Q: What surface of the target does the binder cover?

A: A mostly helical patch of a bacterial transcriptional activator domain-containing protein, with greasy side chains in the middle and charged residues and loops at the edges. All structures and binding effects here are computed predictions, with no experimental measurements behind them.

Q: These are the starting sequences.

Target: MNIPDTMLVIETLGLFRLSVAGKTVVTEWPDESLKLLFCSLLSPLDLYFTWDRICRSTWDVPATNTTRHRLDEHLIRPLNALLIREFGFTPLVSGPEGVRVNHDRIHVDAMDFYRTVLDGLRLMSIDDHPAALEALHRAGRLYTGNYLPGFTGKIITNTRTELESLYRTAVLDAGPIVRTFSYAGYVAHKGG

Binder, a 63-residue minibinder: MRSPAGRRRLRRYVRLYLRLLYRRFARRGLAPDFRAAMREELAGTGDLRHEVLDEVVREHERR

Folding the sequences together gives this model.
């Protein structure tokens, strides 16, 4: 796995950490809502987050031209401005239908885990068992702990539940991929 | 020849894969396209996989 030095690397499994070129970066978030929105958008479960989904998850209202404009003006644009200042690229790409993370410049460990599990399941479905087991074993090594521990919010907690379910039903069930620790011990062992 | 236990394991993994893909299609508003897309991806595979596809589609069309 070769991550370019220019990428913003985000660890979400077992902790929340931002780094560039192997060096941890500390971001001073102006308020909790911007941090929670950014972290919500990191979910590997969706390619795009529709404006309606963001409005409902953030303010419990449907998307209208008015609520979308308010979301963009008060949250998306300030979040982009903060992260452009910190990292020198536009992290959130918005369009008529919604918002997505700029995955050309942002690497998320949970996305690696999710994609690796899907690849293992795909390989199993086409009867390539040795390759499938290799992929699922690799996914097990990527799942170093619970998703965004301690974070709240509907999108984040749903993602946490779904990733844990994938880990338990696909990765652990793939035969002798043996955990040597309980879940709590696995998280404690992560630092190495 | 695959054992009965091996066939049950294969069916479980195929079902998990197709359920995950269905959820992704549905979240993007593409649920009506799911069956056709998966028939194409599973072309040339055995009947078991197409049976599981039909089950997953029916499961998500129930109310």
């Amino acid at each position: 796995m070769n991550i370019p030095d220019t990428m913003l690397v985000i660890e979400t499994l077992g902790l929340f950490r931002l780094s560039v070129a192997g060096k941890t970066v500390v971001t001073e978030w102006p308020d909790e809502s911007l941090k929670l929105l950014f972290c919500s958008l990191l979910s590997p479960l969706d390619l795009y987050f529709t404006w309606d989904r963001i409005c409902r998850s953030t303010w419990d209202v449907p998307a209208t031209n008015t609520t979308r404009h308010r979301l963009d003006e008060h949250l998306i644009r300030p979040l982009n401005a903060l992260l452009i200042r910190e990292f020198g690229f536009t992290p959130l790409v918005s369009g008529p239908e919604g918002v997505r993370v700029n995955h050309d410049r942002i690497h998320v460990d949970a996305m690696d885990f999710y994609r690796t599990v899907l690849d293992g399941l795909r390989l199993m479905s086409i009867d390539d068992h040795p390759a499938a087991l290799e992929a699922l074993h690799r996914a097990g090594r990527l799942y170093t702990g619970n998703y965004l521990p301690g974070f709240t919010g509907k999108i984040i907690t749903n993602t946490r539940t779904e990733l844990e379910s994938l880990y338990r039903t696909a990765v652990l069930d793939a035969g002798p991929i043996v955990r040597t620790f309980s879940y709590a011990g696995y998280v404690a062992h992560k630092g190495g | 020849m695959r054992s009965p236990a091996g066939r049950r394991r294969l069916r479980r993994y195929v079902r998990l894969y197709l359920r995950l893909l269905y959820r992704r299609f549905a979240r993007r508003g593409l649920a009506p396209d799911f069956r056709a897309a998966m028939r194409e991806e599973l072309a040339g595979t055995g009947d078991l996989r197409h049976e599981v596809l039909d089950e997953v589609v029916r499961e998500h069309e129930r109310r």

How does the first trial, Arg27Tyr in the binder's first helix, affect binding?

A: It doesn't, really, by prediction. Arg27 rests on target Leu45 and Asp46, near the like charge of target Arg53. Tyrosine instead lies against target Tyr48 and hydrogen bonds to the backbone there and at Phe49, but binder Arg23 loses its salt bridge to target Glu162. The changes may cancel. The starting design remains the reference, the best so far, on which each trial builds.

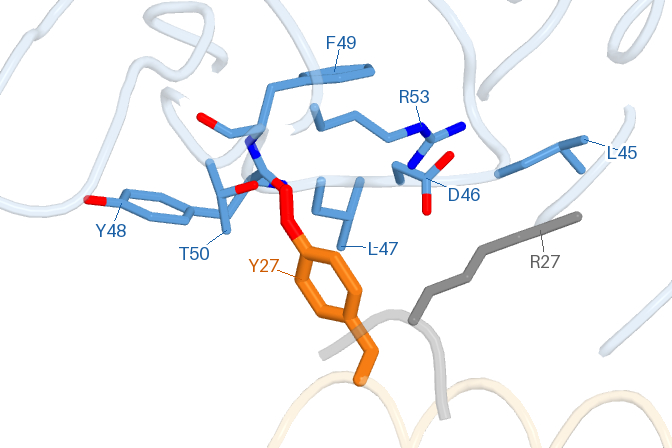
Arg27Tyr near target Asp46, Tyr48 and Arg53, with the old side chain gray, the new one orange and target residues blue. Throughout, dashed lines are the polar contacts of just the one model drawn; the description keeps to bonds found in a majority of the models.

Q: True or false: Leu16Asn, in the same helix, would cost some binding.

A: True, predicted binding drops. Leu16 sits against target Leu121, Thr169 and Ala170, a largely nonpolar spot that probably suits a polar amide poorly. With asparagine, the binder has no reliable placement.

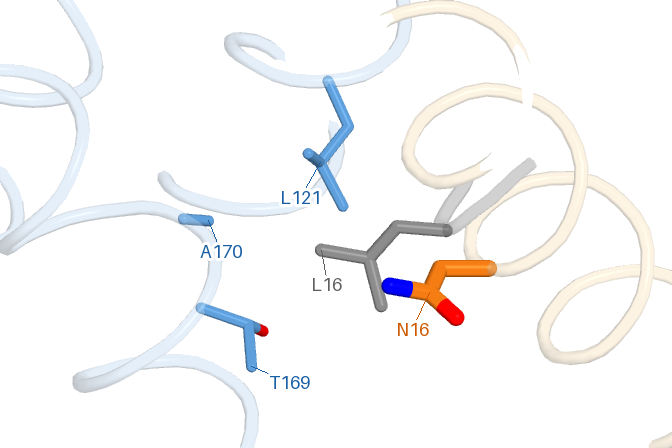
Leu16Asn with target Leu121, Thr169 and Ala170.

Q: With Leu16Arg and Tyr17Trp together, would the binder hold on more firmly?

A: No, less firmly, as modelled. Both original residues touch target Leu121, and Tyr17 also meets target Arg122. The variant's position is uncertain. A buried charge or an oversized ring could be responsible, but this trial cannot separate them.

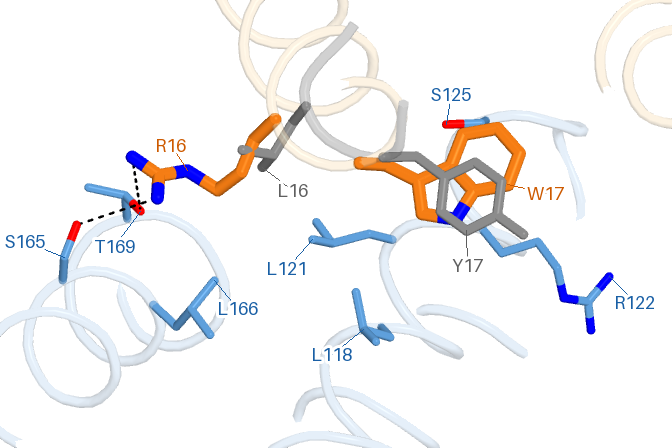
Leu16Arg and Tyr17Trp around target Leu118, Leu121, Arg122 and Leu166.

Q: State whether Arg27Met is favourable or unfavourable for binding.

A: Favourable, in the prediction. Methionine lies against target Asp46 and Leu47, and binder Arg28 also reaches that leucine. Binder Leu16 shifts from target Thr169 and Ala170 to Leu166. Removing the repulsion from target Arg53 may help, but tyrosine removes it too, so methionine's flexible, greasy fit probably matters. Met27 joins the reference.

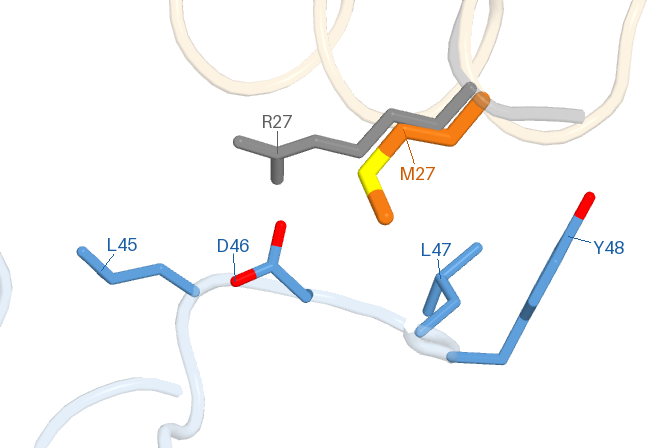
Arg27Met by target Asp46 and Leu47, with the old binder laid onto the new pose.

Q: What's the likely effect of Tyr17Leu?

A: Likely a large loss in binding. In the reference, the ring spans target Leu118, Leu121, Arg122 and Ser125. Leucine presumably cannot cover that broad surface, and no convincing complex emerges.

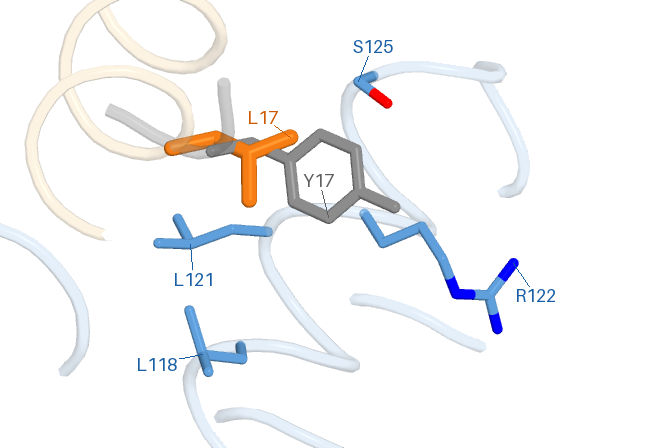
Tyr17Leu with target Leu118, Leu121, Arg122 and Ser125.

Q: Would ordering Glu41Ser, in the second helix, give me a better binder?

A: No, a worse one is predicted. Glu41 only grazes target Arg122 and Ile126, and serine makes no lasting contact. Losing a negative charge near the arginine might matter, though such light contacts explain little.

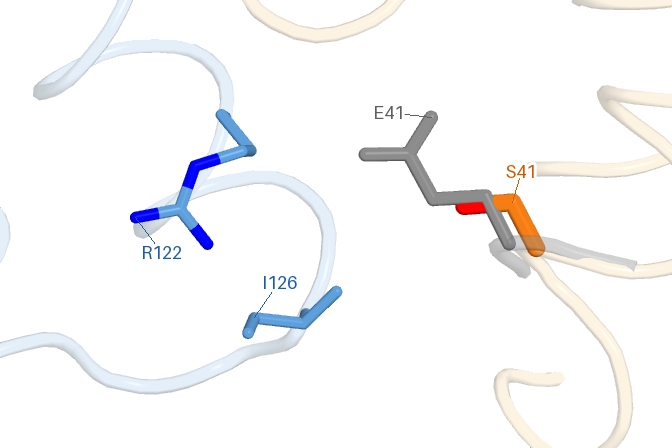
Glu41Ser with target Arg122 and Ile126.

Q: How is binding affected by Arg2Tyr, in the binder's opening loop?

A: Positively, according to the prediction. Arg2 pairs with target Asp127 in the starting design but has no stable contact in the reference. Tyrosine hydrogen bonds to Asp127 and leans on target His129 and Phe181, so a ring with a polar tip seems to suit this edge. Tyr2 is carried forward.

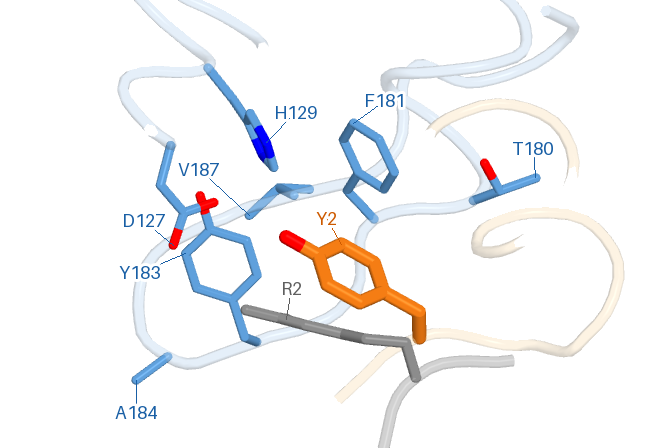
Arg2Tyr with target Asp127, His129 and Phe181.

Q: True or false: going back with Met27Arg would weaken binding.

A: True, the computed binding is weaker. Arginine gains a salt bridge to target Asp46 and a hydrogen bond to the backbone of target Leu45. However, it gives up the packing on target Leu47 and again sits near target Arg53, while binder Arg23 loses its own bridge to Asp46. The new bridge apparently does not cover those costs, and Met27 stays.

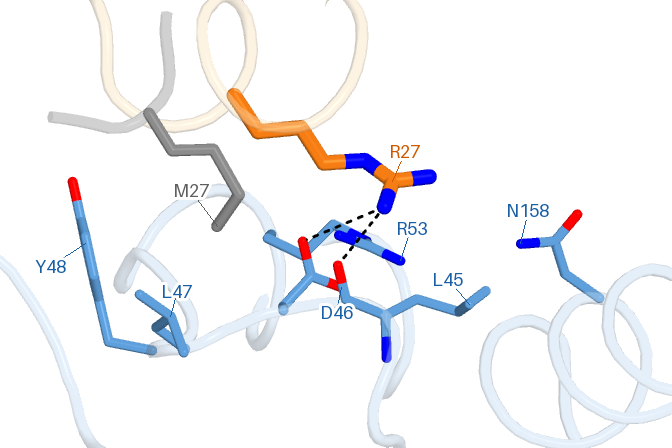
Met27Arg with target Leu45, Asp46, Leu47 and Arg53.

Q: Would Arg9Leu in the first helix, plus Leu42Val in the second, tighten the grip?

A: No, the grip is expected to loosen. Arg9 hydrogen bonds to the backbone of target Pro176 and touches it and Ile177, whereas leucine moves to target Thr180 and Phe181. The shorter Val42 loses Leu42's contact with target Ser125. Binder Tyr17, Thr45 and Arg49 also lose contacts along target Met124 to Ile126. Either swap could be to blame.

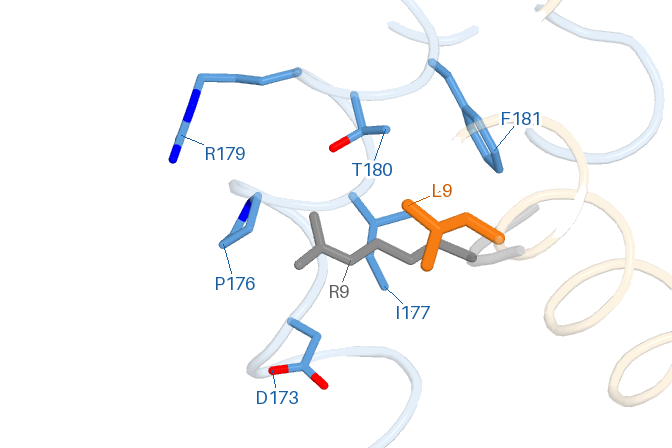
Arg9Leu with target Pro176, Ile177, Thr180 and Phe181.

Q: Is Tyr13Phe, in the first helix, favourable or unfavourable?

A: Neither; it looks neutral in the model. Phenylalanine keeps the contacts with target Leu121, Met124, Ala170, Asp173 and Ile177, but lacks the hydroxyl that bonds to the backbone of Ala170 and Ala174. Those bonds seem to add little net benefit. The reference keeps Tyr13.

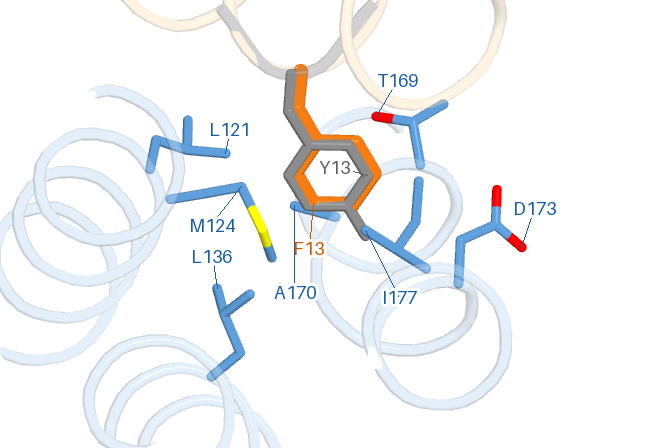
Tyr13Phe with target Leu121, Met124, Ala170, Asp173 and Ile177.

Q: What's the likely effect of Arg49Gln, in the binder's third helix?

A: Likely a large gain in binding. Arginine forms a salt bridge with target Asp127 and hydrogen bonds to the backbone of target Met124 and Ser125. Glutamine keeps the Ser125 bond and hydrogen bonds to Asp127. A shorter, neutral donor may fit this rim more easily, but the contacts alone don't explain so big a gain. Gln49 enters the reference.

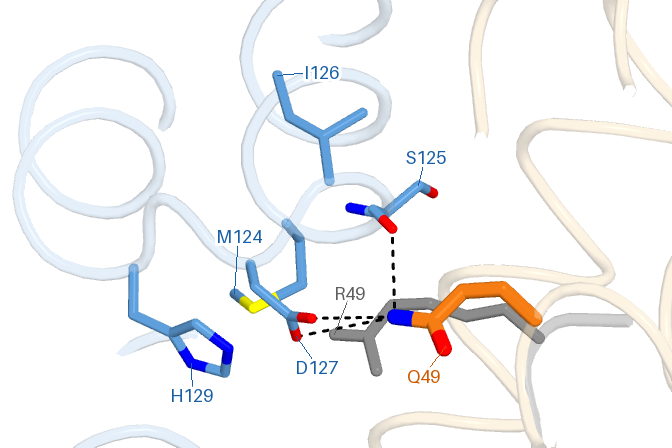
Arg49Gln with target Met124, Ser125 and Asp127.

Q: Would ordering Tyr13Lys get me a better binder?

A: No, an equivalent one, by prediction. Lysine's hydrocarbon stem still lies on target Leu121, Met124 and Ala170, while its amine forms a salt bridge with target Asp173 and bonds to the backbone there and at Thr169. That plausibly makes up for the missing ring. The reference is unchanged.

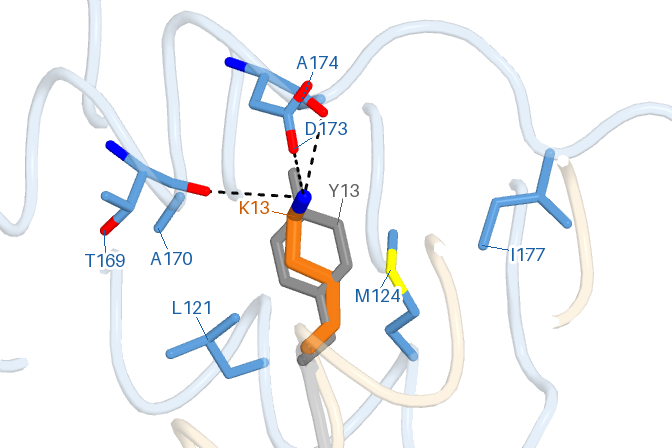
Tyr13Lys with target Leu121, Met124, Thr169, Ala170 and Asp173.

Q: How do Tyr2Leu and Leu42Val together affect binding?

A: Very negatively, as computed. The swaps remove the tyrosine that engages target Asp127, His129 and Phe181, and shorten the side chain resting on target Ser125. The binder no longer settles into a dependable position. Leu42Val appears in an earlier unfavourable pair too, but without a trial of it alone, its share is unknown.

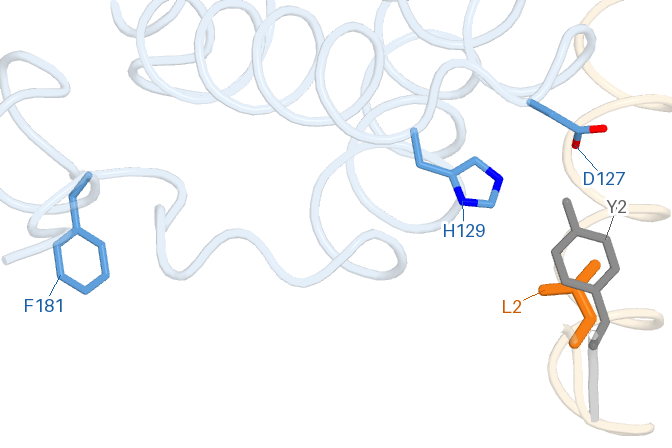
Tyr2Leu with target Asp127, His129 and Phe181.

Q: True or false: Leu21Met in the first helix, with Arg63Gln at the tail, would cost binding.

A: False; predicted binding improves. Leu21 only brushes target Leu118, while the longer methionine settles against it. Neither residue at binder position 63 holds a contact with the target. The added packing is the more visible explanation, but neither swap is isolated. Both pass into the reference.

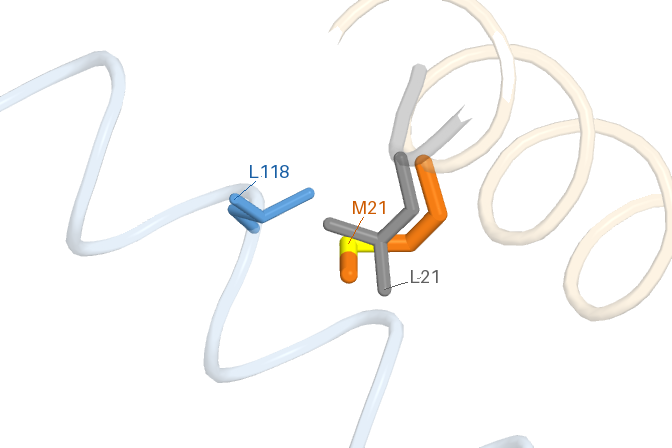
Leu21Met with target Leu118.

Q: With Leu42His, would the binder hold on more firmly?

A: No, about as firmly as before, in the model. Histidine keeps leucine's contact with target Ser125 and adds a hydrogen bond to it. That bond may merely repay the cost of taking a polar ring out of water. Leu42 stays.

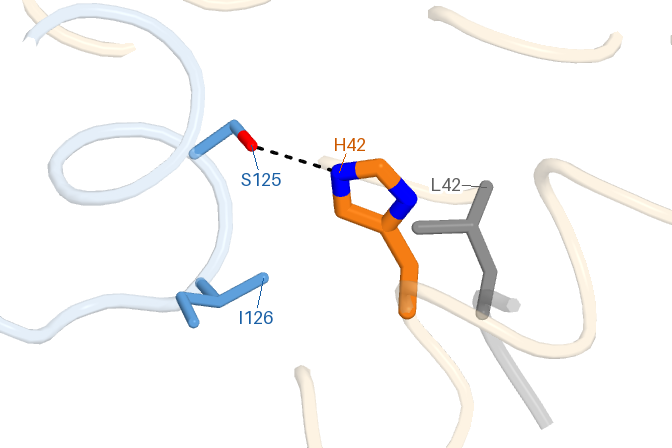
Leu42His with target Ser125 and Ile126.

Q: State whether Tyr17Phe helps or hurts binding.

A: Neither; the prediction is about level. Phenylalanine keeps the contacts with target Leu118, Leu121 and Arg122 and adds Ser125, while binder Glu41 gains a salt bridge to Arg122. Set beside the leucine trial, this suggests that the ring matters and the hydroxyl is dispensable. The reference retains Tyr17.

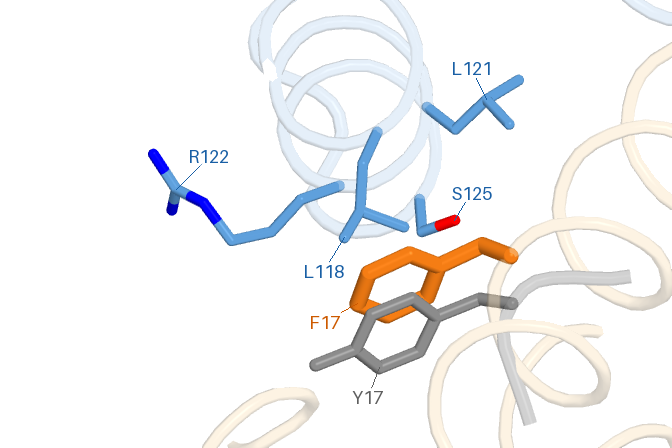
Tyr17Phe with target Leu118, Leu121, Arg122 and Ser125.

Q: What's the likely effect of Tyr13Phe on the present reference?

A: Likely no real change. The hydrogen bonds to the backbone of target Ala170, Asp173 and Ala174 disappear, but the ring still covers target Leu121, Met124 and Ala170. Again packing appears to be enough, and Tyr13 remains.

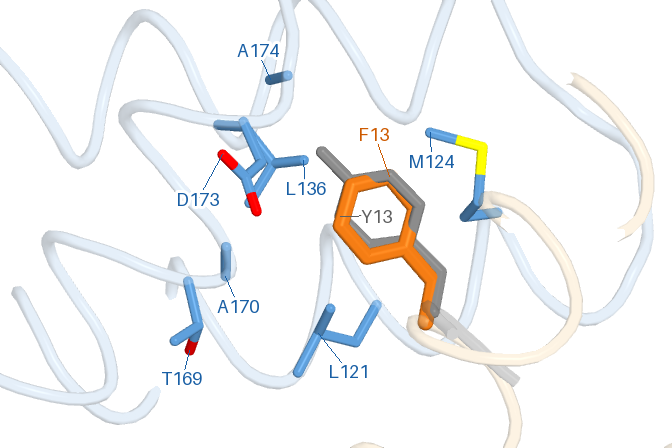
Tyr13Phe with target Leu121, Met124, Ala170, Asp173 and Ala174.

Q: Which design comes out best overall?

A: The one carrying Arg2Tyr, Leu21Met, Arg27Met, Arg49Gln and Arg63Gln. It is predicted to bind far better than the starting design, with a confidently modelled interface.

Final binder: MYSPAGRRRLRRYVRLYLRLMYRRFAMRGLAPDFRAAMREELAGTGDLQHEVLDEVVREHERQ

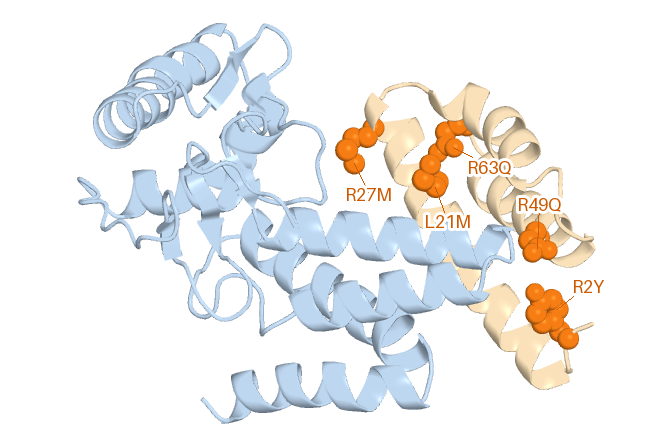
The final complex, with the target pale blue, the binder pale orange and side chains that differ from the start as orange spheres.

Q: So what does this target want from a binder?

A: The predictions favour a helix laying nonpolar side chains across target Leu118, Leu121, Met124 and Leu166. On the binder, that means leucine at 16, a tyrosine or phenylalanine ring at 17, and Leu20 and probably Met21 against target Leu118. Binder position 13 accepts tyrosine, phenylalanine or lysine, all of which cover target Leu121 and Met124.

At the edges, they favour binder Met27 against target Asp46 and Leu47, Tyr2 by target His129, and Gln49 bonding to target Ser125 and Asp127. Binder Glu41 is worth keeping near target Arg122, and position 42 takes leucine or histidine. Binder Arg12 and Arg23 supply salt bridges to target Asp173 and Glu162.

The predictions argue against asparagine at binder position 16, leucine at 17, serine at 41 and arginine at 2, 27 or 49, and they cast doubt on valine at 42. An extra salt bridge or hydrogen bond does not by itself promise better predicted binding here.